The target, a CUB domain of human CUB and sushi domain-containing protein 1: CGGLVQGPNGTIESPGFPHGYPNYANCTWIIITGERNRIQLSFHTFALEEDFDILSVYDGQPQQGNLKVRLSGFQLPSSIVSTGSILTLWFTTDFAVSAQGFKALYEVL

The starting binder, an antibody Fv: VH: QVQLQQSGAELVKPGASVKLSCKASGYTFTYRSMNWVRQRPEQGLEWIGWIKPRYGRIQYNEKFKGKATLTTDTSSSTAYMQLSRLTSEDSAVYFCARFGGTGELAYWGQGTLVTVSA VL: DIVMTQSPATLSVTPGDRVSLSCRASQSIDDKLHWYQQKSHESPRLLIKYAFERASGIPSRFSGSGSGSDFTLSINSVEPEDVGVYYCQNMYDKSTTFGAGTKLELK

In silico complex, binder last:
């Protein structure tokens, strides 16, 4: 799961979506676009076991200083816009599958 | 603002049971798990368990299975913990604490002192 | 079960000192480590979540670092009001554990 993501738009789904994500998932997606472009990330579906299964969104490379938000739970998150040409998603789950997962949409601005 | 108001101090005899309450306000009660934490005199924090009010799922620290029973009343936004078969080892302050939504214990009640005395 | 080991057990300091408190997990917990402060006769208070993110209202002199199994809470310049016990907590699985705590006291 995870990998480099390119193109003017696309989707990113948790592994196993929509039938549930696996235990001990550790997935990283790096969305890269051209210079001077930005990335908008929005969510079609979002259902993670709250408090334990986390989607972390970084504005740029996945470094501590770039963290924009940590997401969990069953409420659809607000859209996220990067400040530059890279947006990183890091998805981790614990030892039990408990929810449908997420489907995210990105678009280059 | 999130507030967790716990019930008052309890003085009980060995062998008895006690039911502690934690009334929540300032958020939608069913959206967040409630944790319970024990602190015995001059000792550290011990996690007892959490309960998700939305669908009643519970996780206990194995140490407290059979000792603690977690329930909720969603109509009153109140979480409960019953402690059974009390001994002097159960004398402690008991906190309720709510996750912030990503697993950190962001909000804490004031604690309830339970004293088990013969 | 994941065991959280905090050191030192007690740290005596002078106001203005830079201090570091250690927390080690018995296995990797990624960044799922949180720090709490408990002052005498008070409830615990969240200081740092996810190893490095200061909670709301926490002074900038507090910072956290580390990942995997080794974590550090730093206080850049200790203030007298920082006296208390500091606990780390893992949240790697649906069960959680606290360290035994580090007591911070003034000389």
């Amino acid at each position: 799961c995870g990998g480099l993501v390119q193109g003017p738009n696309g989707t990113i789904e948790s592994p196993g979506f929509p039938h549930g994500y696996p235990n001990y998932a550790n997935c990283t997606w790096i969305i890269i676009t051209g210079e001077r472009n930005r990335i908008q990330l929005s969510f079609h579906t979002f259902a993670l076991e709250e408090d334990f299964d986390i989607l972390s969104v970084y504005d740029g490379q996945p470094q501590q200083g770039n963290l924009k938000v940590r997401l969990s739970g069953f409420q659809l998150p607000s859209s996220i816009v990067s400040t530059g040409s890279i947006l990183t998603l890091w998805f981790t789950t614990d030892f039990a599958v408990s929810a449908q997962g997420f489907k995210a949409l990105y678009e280059v601005l | 603002q999130v507030q967790l108001q716990q019930s008052g101090a309890e003085l009980v005899k060995p062998g008895a049971s006690v039911k502690l309450s934690c009334k929540a306000s300032g958020y939608t009660f069913t959206y967040r798990s409630m944790n319970w934490v024990r602190q015995r005199p001059e000792q550290g924090l011990e996690w007892i368990g959490w309960i998700k009010p939305r669908y009643g799922r519970i996780q206990y620290n194995e140490k407290f299975k059979g000792k603690a029973t977690l329930t909720t009343d969603t109509s009153s936004s109140t979480a409960y913990m019953q402690l059974s078969r009390l001994t002097s080892e159960d004398s402690a302050v008991y906190f309720c604490a709510r996750f912030g939504g990503t697993g950190e214990l962001a909000y804490w009640g004031q604690g309830t002192l339970v004293t088990v005395s013969a | 079960d994941i065991v959280m080991t905090q050191s030192p057990a007690t740290l005596s300091v002078t106001p203005g000192d830079r201090v570091s408190l250690s927390c080690r997990a018995s296995q990797s917990i990624d960044d799922k480590l949180h720090w709490y402060q408990q002052k005498s006769h008070e409830s615990p208070r969240l200081l740092i979540k996810y190893a490095f993110e200061r909670a709301s209202g926490i002074p900038s002199r507090f910072s956290g670092s580390g990942s995997g199994s080794d974590f550090t809470l730093s206080i850049n310049s200790v203030e007298p009001e920082d006296v208390g016990v500091y606990y780390c907590q893992n949240m790697y699985d649906k069960s959680t554990t606290f360290g035994a705590g580090t007591k911070l006291e003034l000389k």

The site included an acidic target loop carrying Glu49, Glu50, Asp51 and Phe52, held mainly by the heavy chain. The light chain met a strand surface bearing target Arg70, Trp90 and Thr92, along with Gln64, Leu67 and the loop from Asp94 to Val97. Binder residues are marked heavy or light, and numbering is sequential along each chain. All structures and binding outcomes here were computed, not measured.

## Mutant 1: light Tyr50Leu

Light Tyr50, in CDR-L2, lay against target Arg70. Changing it to leucine reduced predicted binding relative to the starting design, which remained the incumbent, or best design so far. The leucine could not be placed reliably, but an aromatic ring may suit arginine's flat, charged end better than an aliphatic group does.

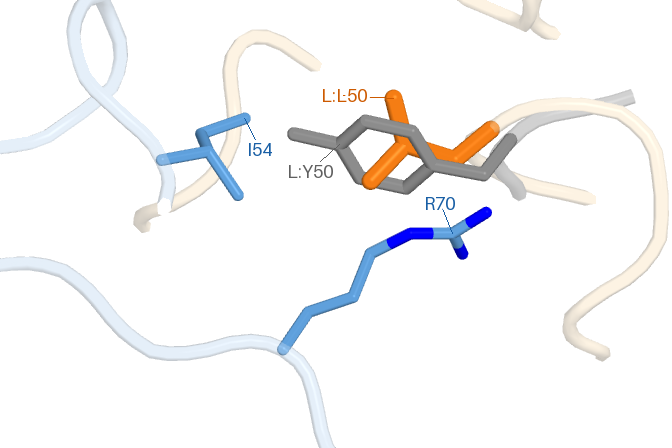
Light Tyr50Leu beside target Ile54 and Arg70, with the old side chain gray, the new one orange and target residues blue. Only one of the repeated predictions is pictured each time, with dashes for its possible hydrogen bonds; the text goes by what most predictions agree on, which may be fewer bonds.

## Mutant 2: light Asp30Leu and Lys94Arg

Light Asp30 touched target Trp90, and light Lys94 touched target Phe52, Asp94 and Phe95. This mutant was predicted to bind more tightly and became the incumbent. The leucine reached target Thr92 as well as Trp90, while the arginine added a salt bridge to target Asp94 and a hydrogen bond to the Ala96 backbone. Better nonpolar packing and arginine's extra hydrogen-bond donors could both have contributed.

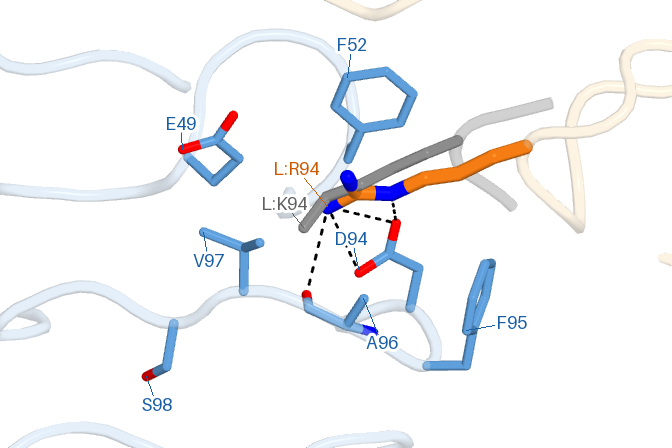
Light Lys94Arg with target Phe52, Asp94, Phe95 and Ala96.

## Mutant 3: heavy Gly101Tyr and Gly103Asn

Both CDR-H3 glycines hydrogen-bonded through their backbones to target Asp51. The modelled consequence of replacing them was a loss of binding. The tyrosine reached target Arg70, Leu71 and Ser72, and the asparagine bonded to the Asp51 backbone, but the backbone bonds from heavy 101 to 103 vanished. The new contacts apparently could not replace them.

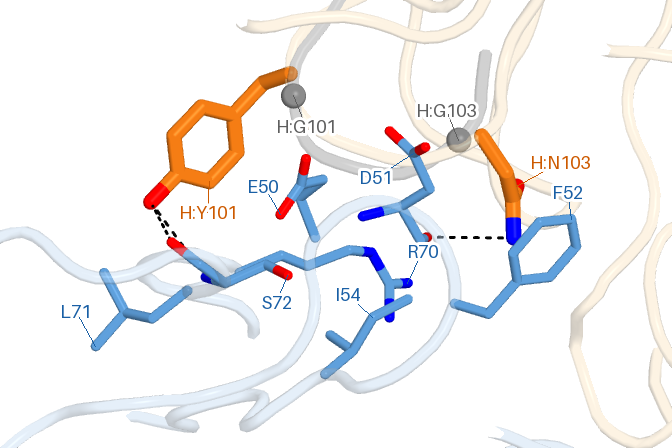
Heavy Gly101Tyr and Gly103Asn with target Asp51, Phe52, Arg70 and Ser72.

## Mutant 4: heavy Gly101Leu

Heavy Gly101, a backbone partner of target Asp51, was now changed alone. The predicted outcome was a large loss of affinity. Leucine only grazed target Asp51 and Ser72, and heavy Thr102 and Gly103 also lost their bonds to Asp51. Glycine probably allowed a loop shape that a side chain disrupted.

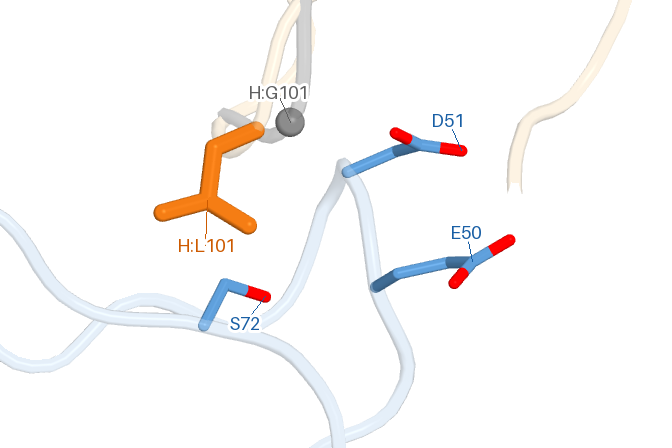
Heavy Gly101Leu near target Glu50, Asp51 and Ser72.

## Mutant 5: heavy Ser33Tyr and light Met91Leu

Heavy Ser33 had no lasting target contact, while light Met91 rested on target Phe52. The mutant was a stronger predicted binder than the incumbent and replaced it. The tyrosine hydrogen-bonded to target Glu49 and met Phe52, which the leucine also touched, and light Asp93 gained a bond to target Tyr24. Tyrosine plausibly suited this acidic and aromatic patch, though neither change was tested alone.

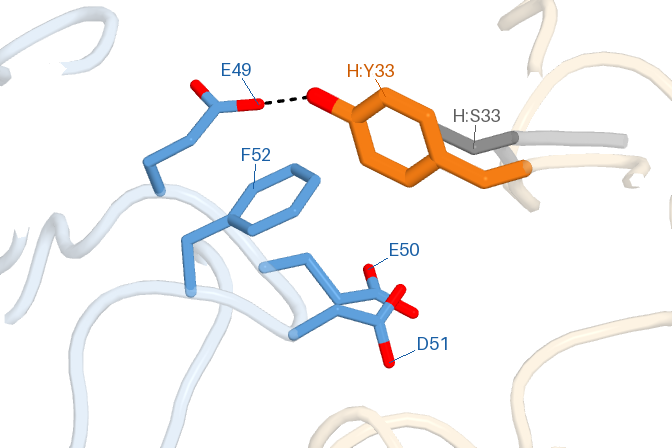
Heavy Ser33Tyr beside the target loop from Glu49 to Phe52.

## Mutant 6: heavy Tyr31Arg

Heavy Tyr31 only brushed target Glu50. By the model's reckoning, the arginine mutant was about as good a binder as the incumbent, which stayed. Arginine skimmed target Glu50 and Gln75 without forming a salt bridge, so the position was probably too peripheral to matter.

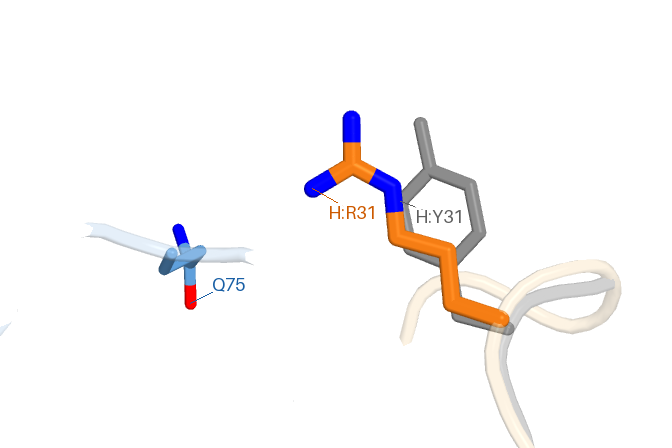
Heavy Tyr31Arg near target Gln75.

## Mutant 7: heavy Gly101Arg and light Asp93Ser

Heavy Gly101 bonded to target Asp51, while light Asp93 bonded to target Tyr24 and touched Phe95. Together the changes sharply reduced predicted binding. Both new residues made only glancing contacts, and heavy Thr102 lost its bond to target Asp51. A disturbed CDR-H3 was a likely cause, despite arginine's complementary charge, although the serine may have contributed.

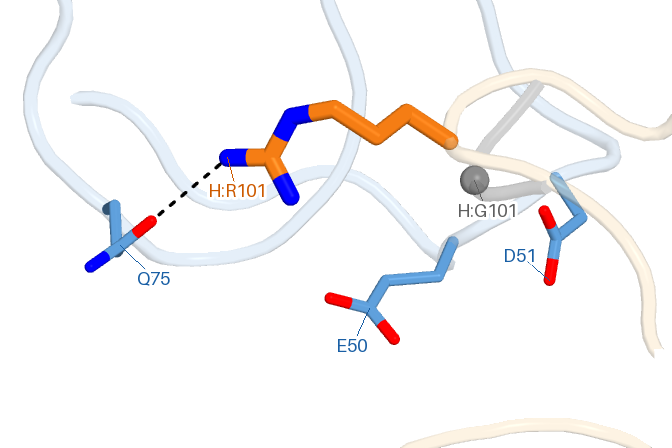
Heavy Gly101Arg with target Glu50, Asp51 and Gln75.

## Mutant 8: light Tyr92His

Light Tyr92 made marginal contact with target Tyr24 and Asp94. With histidine there, the Fv was predicted to bind more tightly, and it became the incumbent. Histidine itself held no stable contact. Light Arg94 gained a bond to the target Phe95 backbone, but light Asp93 sat near the like-charged target Asp94 and heavy Phe99 left target Phe52. These contacts did not clearly explain the gain.

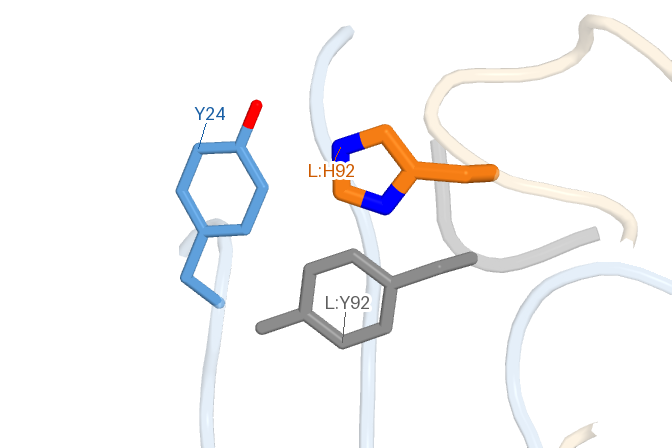
Light Tyr92His near target Tyr24.

## Mutant 9: light Leu30Asp

Light Leu30, lying against target Trp90 and Thr92, reverted to aspartate. The computed consequence for binding was a loss. Aspartate kept Trp90 but not Thr92, and this single change suggested that a nonpolar side chain fitted that surface better.

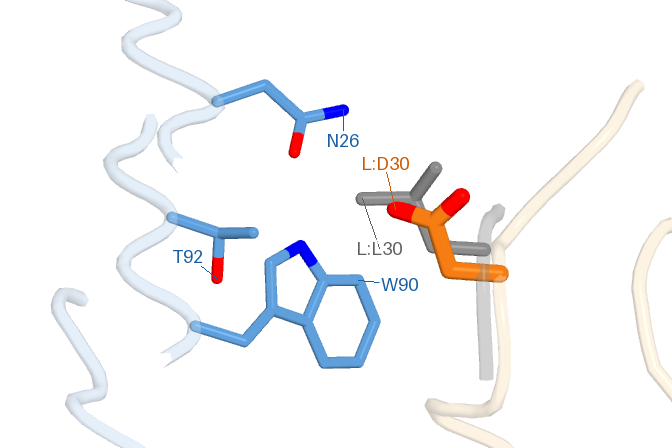
Light Leu30Asp with target Asn26, Trp90 and Thr92.

## Mutant 10: light Glu53Gly and Arg94Tyr

Light Glu53 touched target Leu67 and paired with Arg70, while light Arg94 touched target Phe52 and Ala96 and hydrogen-bonded to Asp94, Phe95 and Val97. The prediction was a loss of affinity. Glycine had no lasting contact, and tyrosine lay against target Phe95 and Ala96 without hydrogen bonds. Either set of lost polar contacts could have been responsible.

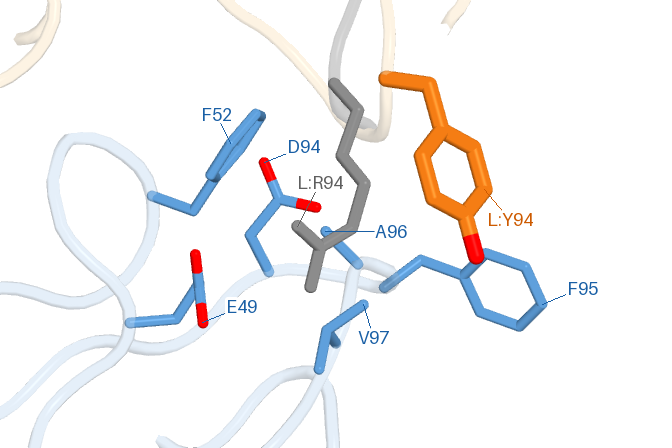
Light Arg94Tyr with target Phe52 and the loop from Asp94 to Val97.

## Mutant 11: light Tyr50Leu and Phe52Gln

Light Tyr50 rested on target Arg70, and light Phe52 on target Gln64 and Leu67. This mutant was a far weaker predicted binder than the incumbent. Leucine still met target Arg70, though heavy Thr102 no longer did, and glutamine kept only target Gln64. Removing both rings probably thinned the packing of CDR-L2.

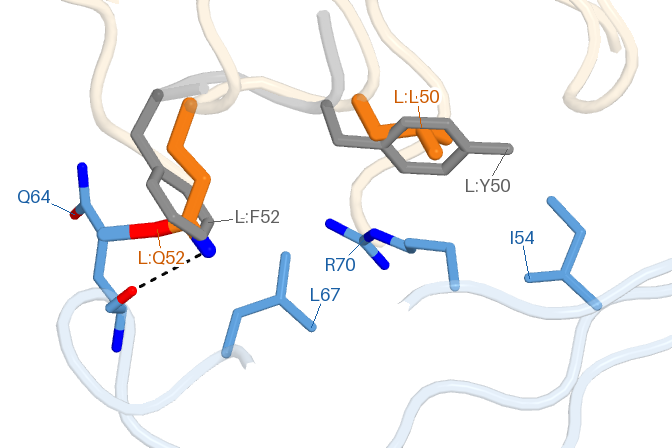
Light Tyr50Leu and Phe52Gln with target Ile54, Gln64, Leu67 and Arg70.

## Mutant 12: light Tyr50Trp and Asp93Gly

Light Tyr50 touched target Arg70, and light Asp93 contacted target Tyr24 and Phe95, close to Asp94. The model judged this mutant about equal to the incumbent, and it was not kept. Tryptophan spread across target Ile54, Arg70 and Trp90, and the glycine backbone bonded to target Asp94. Losses, including the salt bridge from light Asp31 to target Arg70, may have offset those gains.

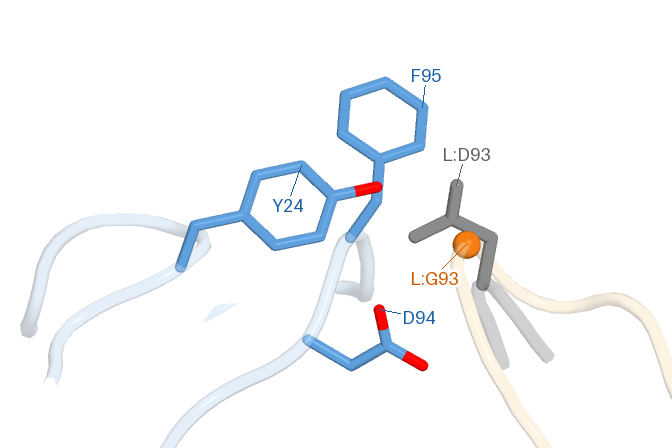
Light Asp93Gly with target Tyr24, Asp94 and Phe95.

## Mutant 13: heavy Tyr33Ser and light Leu30Asp

Heavy Tyr33 engaged target Glu49 and Phe52, and light Leu30 covered target Trp90 and Thr92. Reverting both reduced predicted binding. Serine made no stable contact, and aspartate again missed target Thr92. Because the light change was already costly alone, the tyrosine's own contribution remained uncertain.

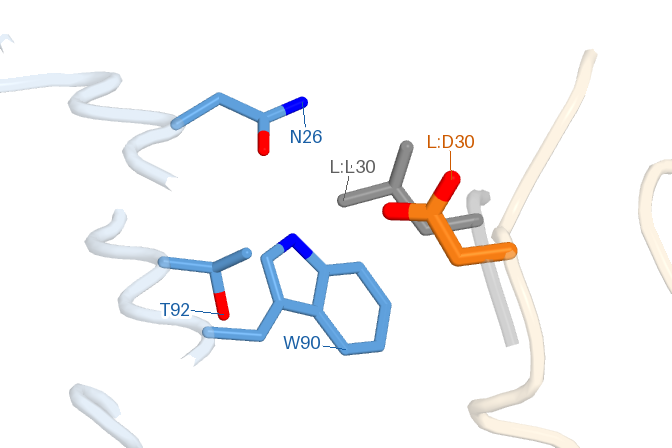
Light Leu30Asp beside target Asn26, Trp90 and Thr92.

## Mutant 14: heavy Arg57Lys and Gly100Phe

Heavy Arg57 formed a salt bridge with target Glu49, and heavy Gly100 scarcely reached target Asp51. The mutant was predicted to bind much like the incumbent, which stayed. Lysine preserved the bridge, and phenylalanine remained at the margin. Either positive side chain seemed adequate at heavy 57.

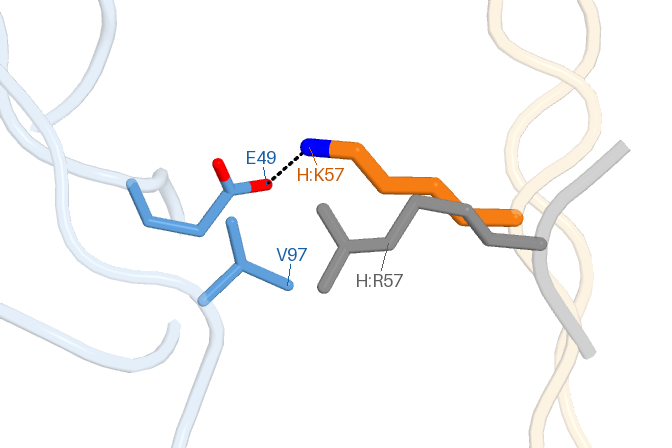
Heavy Arg57Lys with target Glu49 and Val97.

## Mutant 15: heavy Phe99Leu and light Asp93Leu

Heavy Phe99 touched target Asp51, while light Asp93 bonded to target Tyr24 and touched Phe95. The modelled effect on binding was a loss. Both leucines kept their packing partners, but light 93 traded its bond to target Tyr24 for a backbone bond to Asp94. Glycine had made that trade in mutant 12 without a net cost, so the missing heavy-chain ring may have mattered, though neither change was isolated.

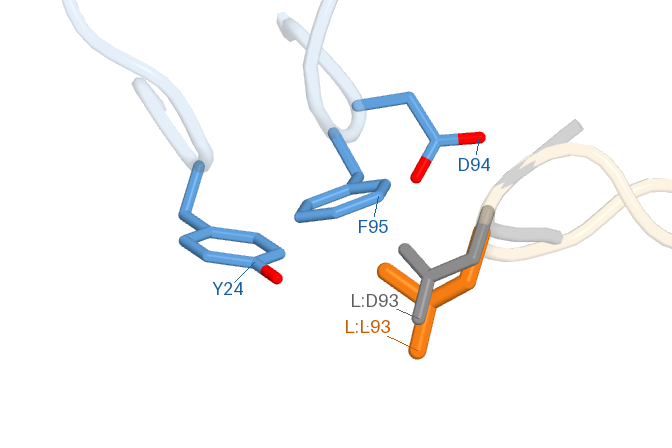
Light Asp93Leu with target Tyr24, Asp94 and Phe95.

## Mutant 16: heavy Gly101Ser and light Lys32Met

Heavy Gly101 hydrogen-bonded to target Asp51, and light Lys32 to target Thr92. The predicted outcome was a large drop in affinity. Neither new residue could be positioned with confidence, so any explanation is tentative. Even serine may have distorted CDR-H3, and methionine cannot donate lysine's hydrogen bond.

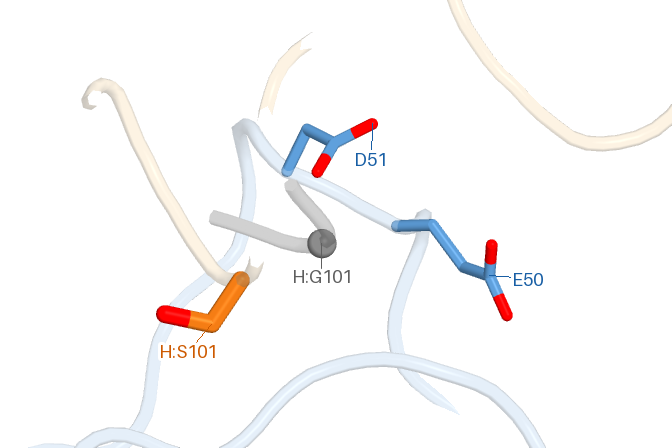
Heavy Gly101Ser near target Glu50 and Asp51.

## Mutant 17: heavy Thr102His and Gly103His

Both old residues bonded through their backbones to target Asp51, and the threonine also touched target Ile54 and Arg70. The mutant was computed to be a much weaker binder than the incumbent. Heavy His102 preserved its contacts, but heavy His103 lost its bond, heavy Arg32 let go of target Glu50, and light Lys32 lost its bond to target Thr92. Added bulk may have shifted the whole interface.

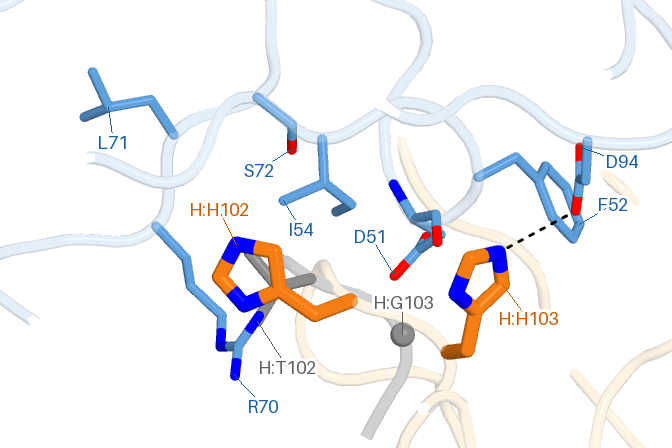
Heavy Thr102His and Gly103His with target Asp51, Phe52, Ile54 and Arg70.

## The final design

Mutant 8 was the overall best, carrying heavy Ser33Tyr and light Asp30Leu, Met91Leu, Tyr92His and Lys94Arg. It was predicted to bind far better than the start, with moderate confidence in its interface.

Its sequence: VH: QVQLQQSGAELVKPGASVKLSCKASGYTFTYRYMNWVRQRPEQGLEWIGWIKPRYGRIQYNEKFKGKATLTTDTSSSTAYMQLSRLTSEDSAVYFCARFGGTGELAYWGQGTLVTVSA VL: DIVMTQSPATLSVTPGDRVSLSCRASQSILDKLHWYQQKSHESPRLLIKYAFERASGIPSRFSGSGSGSDFTLSINSVEPEDVGVYYCQNLHDRSTTFGAGTKLELK

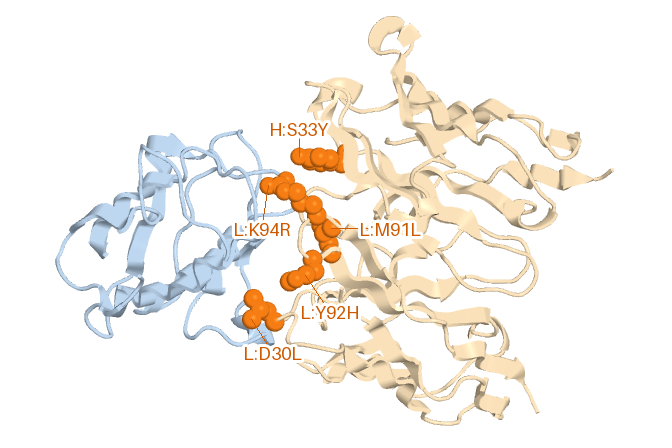
The final complex, with the target pale blue, the binder pale orange and side chains that differ from the start as orange spheres.

## What the target wants

The predictions favored, above all, a compact CDR-H3 offering its backbone to target Asp51 through heavy Gly101, Thr102 and Gly103. Around it, the favored design placed positive side chains at heavy 32 and 57 against target Glu50 and Glu49, and surrounded target Phe52 with rings at heavy 33 and 50 and leucine at light 91.

On the light chain, the predictions favored nonpolar leucine at 30 and, for unclear reasons, histidine at 92. They also favored an aromatic ring at light 50 against target Arg70, which paired with acids at light 31 and 53. Phenylalanine at light 52 and the hydrogen-bond donors light Lys32 and Arg94 had support only from paired changes.

The changes to avoid, by these predictions, were putting aspartate back at light 30, stripping the rings from CDR-L2, crowding heavy 102 and 103 together, and especially replacing heavy Gly101, since every mutant that did so fared worse.